Designing a minibinder against arsenite methyltransferase

The target is a bacterial arsenite methyltransferase: MRKEKRPYVCPTELAGSLDNILRKAVHNPRKILEPYIRKNMTVLDLGCGPGYFTTELARLVGAEGRIIGVDLQQGMLEKTIRKIRGTYLEQRVKIHKCQEDKIGVPEKVDFVLLFWMIHEVPDQQRLFRELKSILNPDGRIWIIEPKIHVRKRSFNNMITLCELSGFEIIDRPKVCLSRTVLLSIRNK

The starting binder has 68 residues: DLNFEDLDDEEDLEDLARILRVMRAAGAPPTRDAFINALAYASGVEGPLSASEQEAADRLYDRVERRQ

Here is the predicted structure of the unmutated complex.
């Protein structure tokens, strides 16, 4: 059995500040998110990890917006909490621990970000059904997957599953080293 | 398994070349191992690469370096 978690190995020369510079050169959160996130949105950051995108989402949605940061791992949520606590963003972010097979978010959302996480979901069909049930009618879902981990065929199979689940493709925005698709609920 | 061999179209190679230039501008050694480790780390890889993954990553680095 391939285990979910292997020891994290970060080369010594890449730890700290170099990692931060490289990460922002590859995936600048503002450049990626700004065209799609509007003020006052409720945004679900599904698989938020240590909050890399969470803080920028919170900046973009403004004082009347809300971010729901969701992750399976409590340790990741604690890192996100530490990042936002004591900042002006704190009131905009709600943290929620999900289960392996259920998101469990009770409120409707305007936008769902799935950044580099959906390839780890064992039952994508169940996930898309749950997402459809909580997405506002004009809401959008942005799926971003790493090219290194996710072959084109696997990504296209996932898109087919999205379409069968009642979503339609709006766009395929460019994100560095990633396959992406932006979806809305199909009208009818 | 990691699909380093799938990063071979023009858009991917241009993205990787930019990453290598950022590493060099930040004072990182421009070695093959440094680039491959940075790419693996930025991709969320946990643990060492397999022998076949390392070979594919080495070939990718050679293609990226030739474009410099």
């Amino acid at each position: 059995m391939r285990k979910e978690k292997r020891p994290y190995v970060c080369p010594t020369e890449l730890a700290g500040s170099l990692d931060n510079i490289l990460r922002k050169a590859v995936h600048n959160p503002r450049k990626i998110l700004e065209p799609y996130i509007r003020k006052n949105m409720t945004v679900l950051d599904l698989g938020c990890g240590p909050g890399y995108f969470t803080t920028e989402l919170a900046r973009l949605v403004g004082a009347e917006g809300r971010i729901i940061g969701v992750d399976l791992q409590q340790g990741m949520l604690e890192k996100t909490i530490r990042k936002i606590r004591g900042t002006y963003l704190e009131q905009r972010v709600k943290i929620h621990k999900c289960q392996e097979d259920k998101i469990g978010v009770p409120e409707k959302v305007d936008f769902v970000l799935l950044f580099w996480m959906i390839h780890e979901v064992p039952d994508q069909q169940r996930l898309f059904r749950e997402l459809k049930s909580i997405l506002n009618p004009d809401g959008r879902i942005w799926i971003i997957e790493p090219k290194i981990h996710v072959r084109k065929r696997s990504f296209n199979n996932m898109i087919t599953l999205c379409e069968l689940s009642g979503f339609e493709i709006i766009d395929r925005p460019k994100v560095c080293l990633s396959r992406t698709v932006l979806l809305s609920i199909r009208n009818k | 398994d990691l699909n380093f061999e799938d990063l071979d179209d023009e858009e991917d190679l241009e993205d990787l070349a930019r990453i290598l230039r950022v590493m060099r501008a930040a004072g990182a050694p421009p070695t093959r191992d440094a680039f491959i480790n940075a790419l693996a780390y930025a991709s969320g890889v946990e643990g060492p690469l397999s022998a076949s993954e390392q070979e594919a990553a080495d070939r990718l680095y050679d293609r990226v370096e030739r474009r410099q």

The site combines a helical stretch of the target, including Asp19, Leu22, Ala25 and Val26, with loops at Lys147 to Arg151 and Lys174 to Leu177. These loops mix positive charges with the hydrophobic Ile148 and Leu177. The binder meets this surface with its N-terminal loop and its first two helices. Every structure and outcome here comes from computational prediction, with nothing measured at the bench. All substitutions are in the binder, and each design builds on the best design so far.

1. What does Ala40→Val do in the second helix? It is computed to be favorable and is kept. Neither residue holds a contact with the target, and binder Ile19 stops touching target Leu177, so the contacts do not explain the gain.

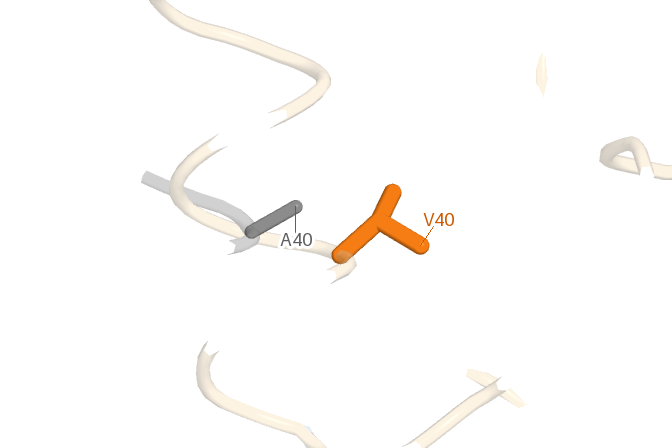
Ala40→Val, with the old side chain gray and the new one orange; target residues, blue in close-ups, are too distant to appear here. Throughout, dashed lines are the polar contacts of just the one model drawn; the discussion ignores those that don't recur across predictions.

2. Does Asp33→Glu, a longer acid in the same helix, make a difference? Predicted affinity is about the same, so Asp33 stays. Neither acid engages the target steadily. Elsewhere, binder Val45 gains contact with target His149 while binder Tyr41 loses target Pro11.

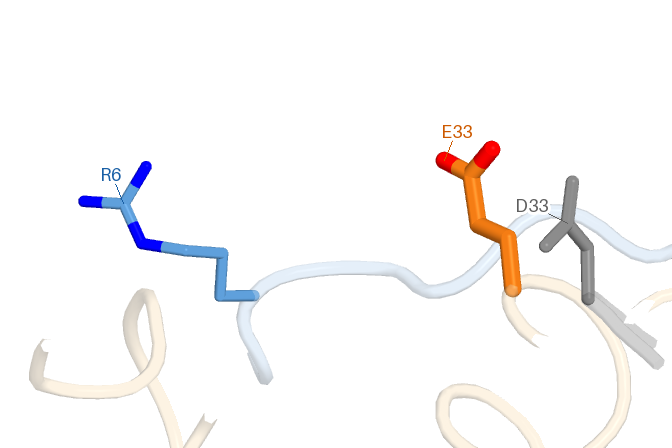
Asp33→Glu, shown with target Arg6.

3. How does Glu11→Leu fare in the first helix? Predicted affinity is lower, and Glu11 is retained. Both side chains rest against target Lys174, but only glutamate complements its positive charge, which may be why leucine suits this spot less well.

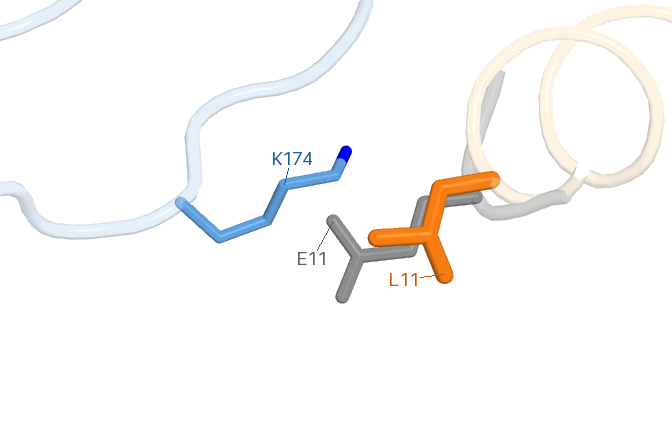
Glu11→Leu beside target Lys174.

4. What follows from Asn3→Ser + Phe4→Tyr in the N-terminal loop? The pair is computed to be unfavorable and is dropped. Asn3 lies against target Ile148 and Arg151, hydrogen bonding to the Ile148 backbone and to Arg151, whereas serine only grazes Arg151. Tyrosine also loses the contact Phe4 makes with target Ile148. The loop probably loses its anchorage despite new contacts elsewhere, though neither substitution can be blamed alone.

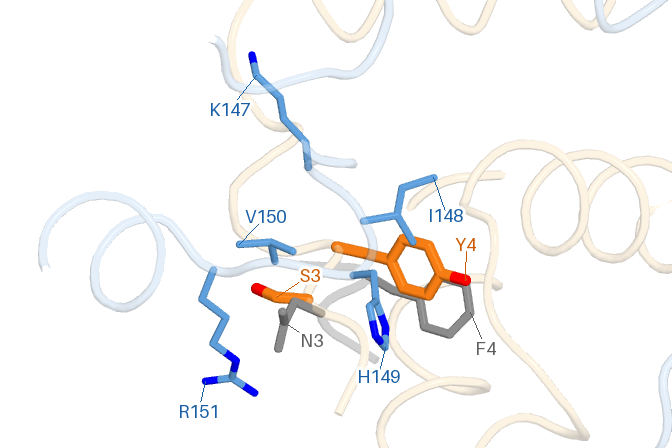
Asn3→Ser + Phe4→Tyr along target residues Lys147 to Arg151.

5. Does Ser43→Thr, in the second helix, change the prediction? The result is essentially neutral, and serine stays. Serine only brushes target Ile148. Threonine, with its extra methyl group, settles against that residue, but apparently adds too little to matter.

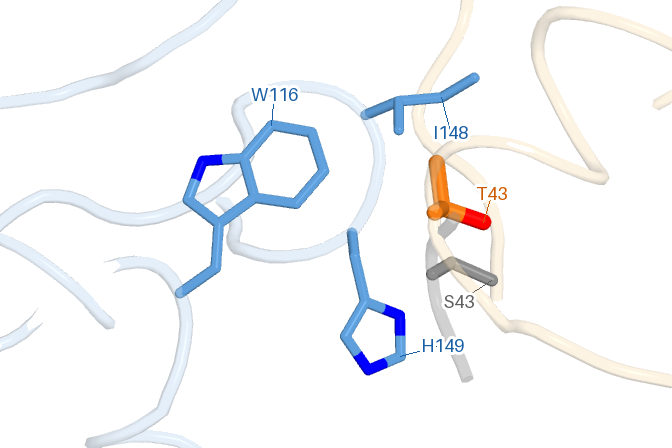
Ser43→Thr with target Trp116, Ile148 and His149.

6. What about Ser43→Leu at the same position? Predicted affinity is higher, making this the best design so far. Leucine packs against both Ile148 and Trp116 of the target. Since threonine makes no difference, the benefit plausibly requires a hydrophobic side chain long enough to cover more of this nonpolar patch.

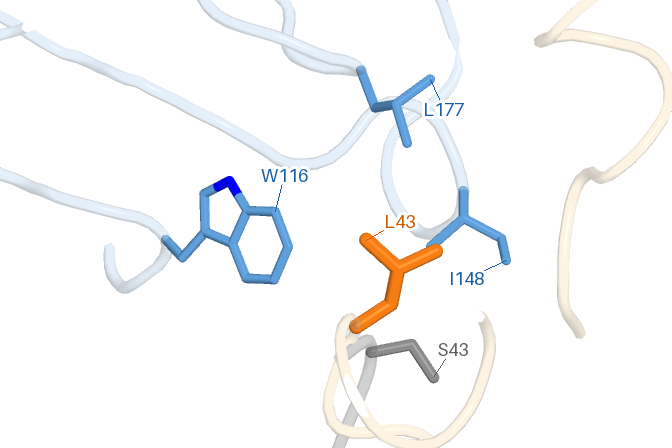
Ser43→Leu with target Trp116, Ile148 and Leu177, the old binder overlaid on the new pose.

7. How does the N-terminal loop respond to Asn3→Asp? This substitution is computed to be unfavorable, so Asn3 remains. Aspartate keeps the backbone-to-backbone hydrogen bond with target Ile148 and forms a salt bridge with target Arg151, but gives up asparagine's other hydrogen bond to the Ile148 backbone and its close packing. An amide can donate a hydrogen bond where a carboxylate cannot, and that seems to outweigh the charge pairing.

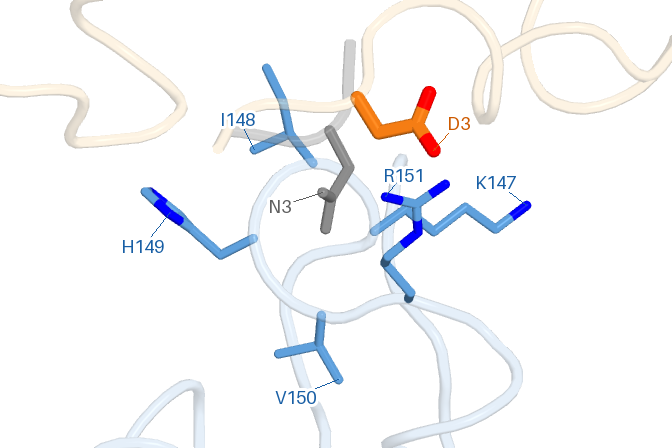
Asn3→Asp with the target loop that includes Ile148 and Arg151.

8. What happens with Pro48→Ala, in the loop after the second helix? Predicted affinity hardly moves, and proline is left in place. Pro48 makes only glancing contact with target Tyr8 and alanine has no lasting contact, so there appears to be little to lose.

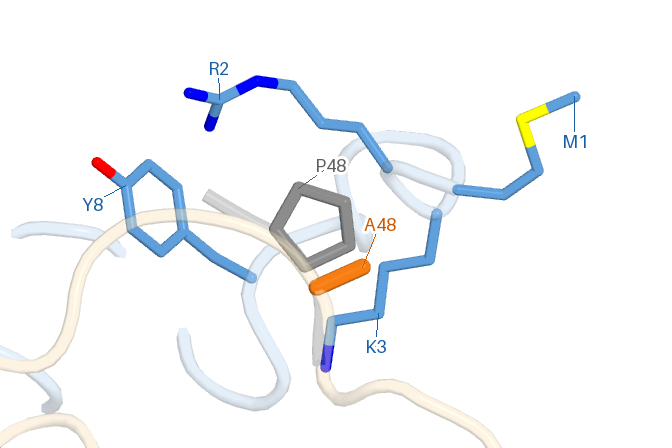
Pro48→Ala with target Met1, Arg2, Lys3 and Tyr8.

9. What comes of Ala42→Ile + Glu46→Ser + Gln54→Arg? Together they are computed to be favorable, and all are carried forward. In the second helix, Ala42 touches only target Leu22, while isoleucine also reaches target Arg23 and Val26. In the following loop, Ser46 lies against target Arg6 and hydrogen bonds to it through its own backbone, where Glu46 has no steady partner. Position 54, in the third helix, stays out of the interface. Either new interaction could help, but their effects are not separated.

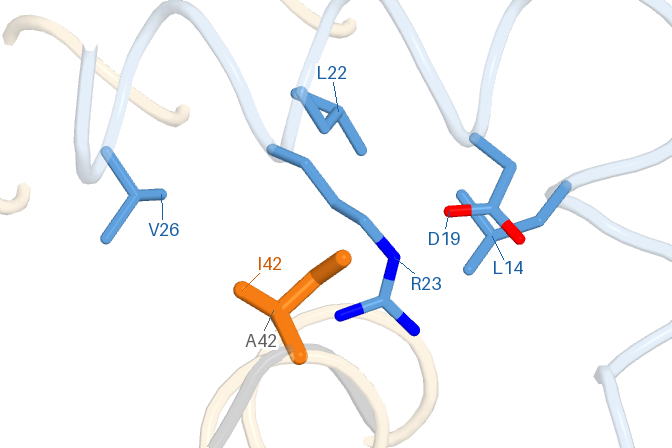
Ala42→Ile among target Leu14, Asp19, Leu22, Arg23 and Val26.

10. How does the binder take Asp12→Leu + Leu16→Glu + Gly44→Ser? Predicted affinity is far lower, and the set is discarded. In the first helix, Leu12 still touches target Lys147 but loses aspartate's salt bridge to it and its contact with target Leu177. Glu16 pairs with that lysine instead, while placing a charge against target Leu177, formerly met by leucine. Loop position 44 only skims the target either way. The binder shifts and its Asn3 loses some of its hold on target Ile148. Exchanging the acidic and hydrophobic positions may mismatch the surface, though no single cause is isolated.

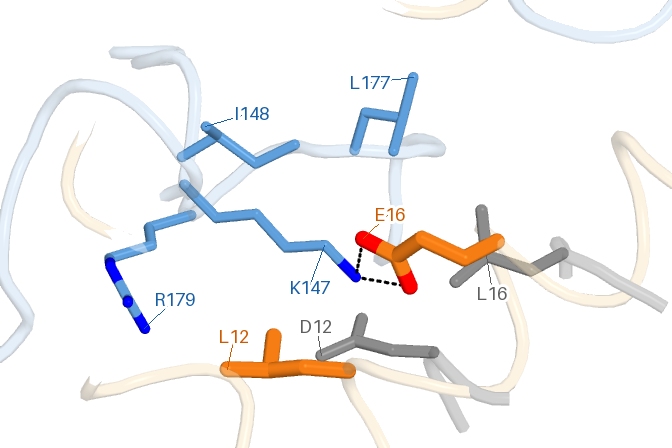
Asp12→Leu + Leu16→Glu with target Lys147, Ile148, Leu177 and Arg179.

11. What is the effect of Asn37→Asp in the second helix? It lowers predicted affinity and is not kept. Asn37 hydrogen bonds to target Glu13, whereas aspartate loses that bond and just brushes target Tyr8. Replacing a donor with a negative charge near a glutamate is a likely cause. Binder Ile42 also loses contact with target Arg23.

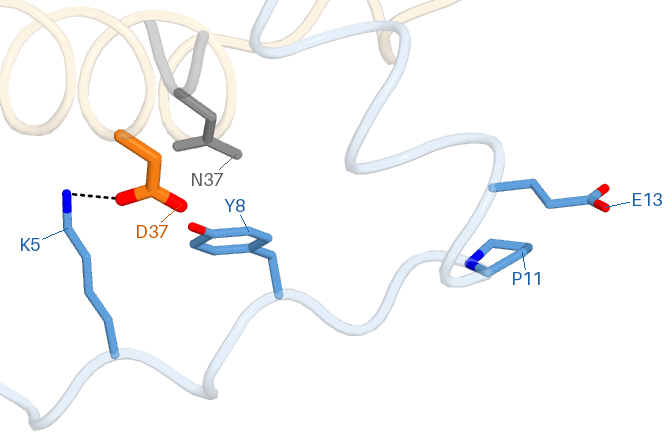
Asn37→Asp with target Lys5, Tyr8, Pro11 and Glu13.

12. Do Met23→Leu + Val45→Ile alter the outcome? The pair is computed to be favorable and joins the best design so far. In the first helix, Leu23 sits against target Leu22 as methionine does, while loop residue 45 remains at the fringe of target Ile148. Elsewhere, the backbone of binder Glu11 gains a hydrogen bond to target Lys174, and binder Asp12 gains one to the backbone of target Leu177, although some packing is lost. The first helix may seat better, but neither substitution can be credited alone.

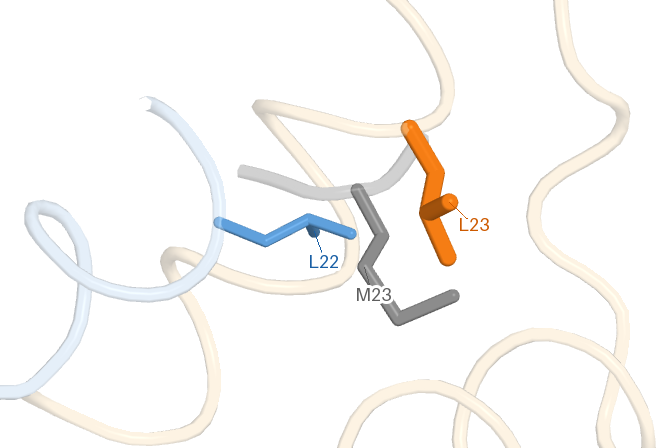
Met23→Leu beside target Leu22.

13. Where do the loop substitutions Leu2→Phe + Gly47→Asp lead? They give a much lower predicted affinity and are set aside. Phe2 touches target Ile148 as leucine does, and position 47 has no steady contact before or after. Yet binder Asp9 loses its salt bridge to target Lys147, and binder Glu11 its hydrogen bond to target Lys174. Added bulk or the loss of glycine's flexibility could be responsible; the local contacts do not explain so large a drop.

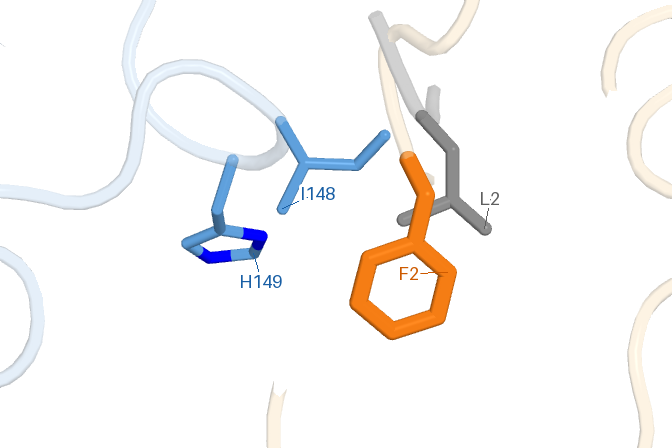
Leu2→Phe with target Ile148 and His149.

14. And what of Leu2→Phe + Asp9→Asn + Leu16→Gly? This combination is computed to be strongly unfavorable and is rejected. Phe2 leaves target Ile148, neutral Asn9 in the N-terminal loop loses the salt bridge to target Lys147, and Gly16 gives up leucine's packing against target Cys176 and Leu177. Glycine may also destabilize the first helix. The binder moves, and its Asn3 loses its hydrogen bonds to target Ile148. Any of the substitutions could contribute.

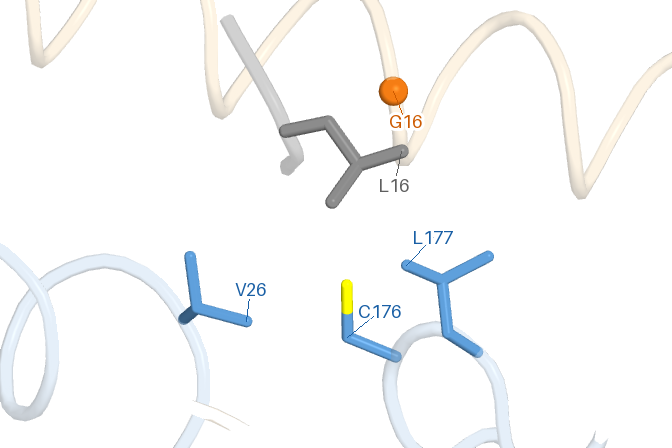
Leu16→Gly with target Val26, Cys176 and Leu177.

15. What does Leu7→Arg do in the N-terminal loop? Predicted affinity is far lower, so Leu7 stays. Leucine nestles among target Lys147, Ile148 and Leu177, while arginine finds no stable contact. Binder Asn3 also loses hydrogen bonds, and a new salt bridge from binder Asp8 to target Arg179 does not compensate. A positive side chain probably fits poorly in a hydrophobic patch bordered by positive charges.

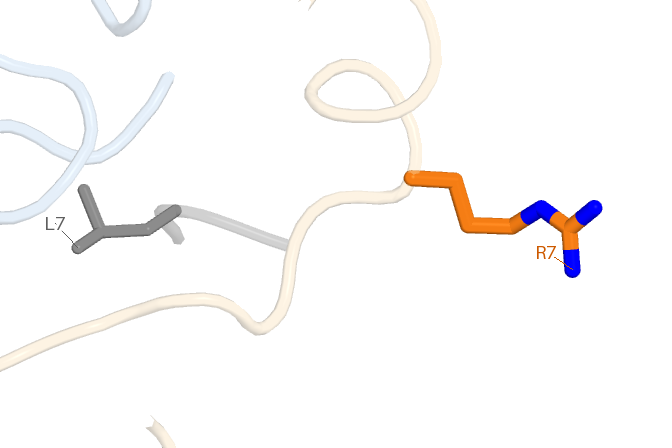
Leu7→Arg, with the old binder overlaid on the new pose and no target residue near enough to show.

The best design overall is design 12, carrying Met23→Leu + Ala40→Val + Ala42→Ile + Ser43→Leu + Val45→Ile + Glu46→Ser + Gln54→Arg. Its predicted affinity is far higher than that of the starting binder, and its interface is modelled with confidence.

Its sequence is: DLNFEDLDDEEDLEDLARILRVLRAAGAPPTRDAFINALVYILGISGPLSASEREAADRLYDRVERRQ

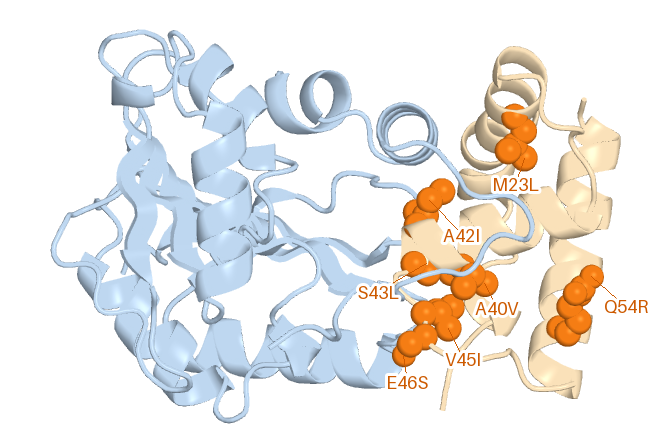
The final complex, with the target pale blue, the binder pale orange and the side chains that differ from the start as orange spheres.

The predictions favor a binder that covers target Ile148 and Leu177 with hydrophobic side chains. Binder Leu7 and Leu43 have the most direct support, while Leu2, Phe4 and Leu16 are tested only in combinations. Beside them, binder Asn3 supplies an amide for hydrogen bonding to the target backbone. Against target Leu22 and Val26, aliphatic residues at binder positions 23 and 42 belong to favorable combinations, and valine is favored at position 40 without touching the target.

Around these patches, the predictions favor acids at binder positions 9, 11 and 12, facing target Lys147 and Lys174, although only Glu11 is tested alone. They argue against arginine at position 7, aspartate in place of Asn3 or Asn37, and combinations that replace Leu2 or Leu16. On this surface, a new salt bridge is not expected to repay the loss of hydrophobic packing and backbone hydrogen bonds.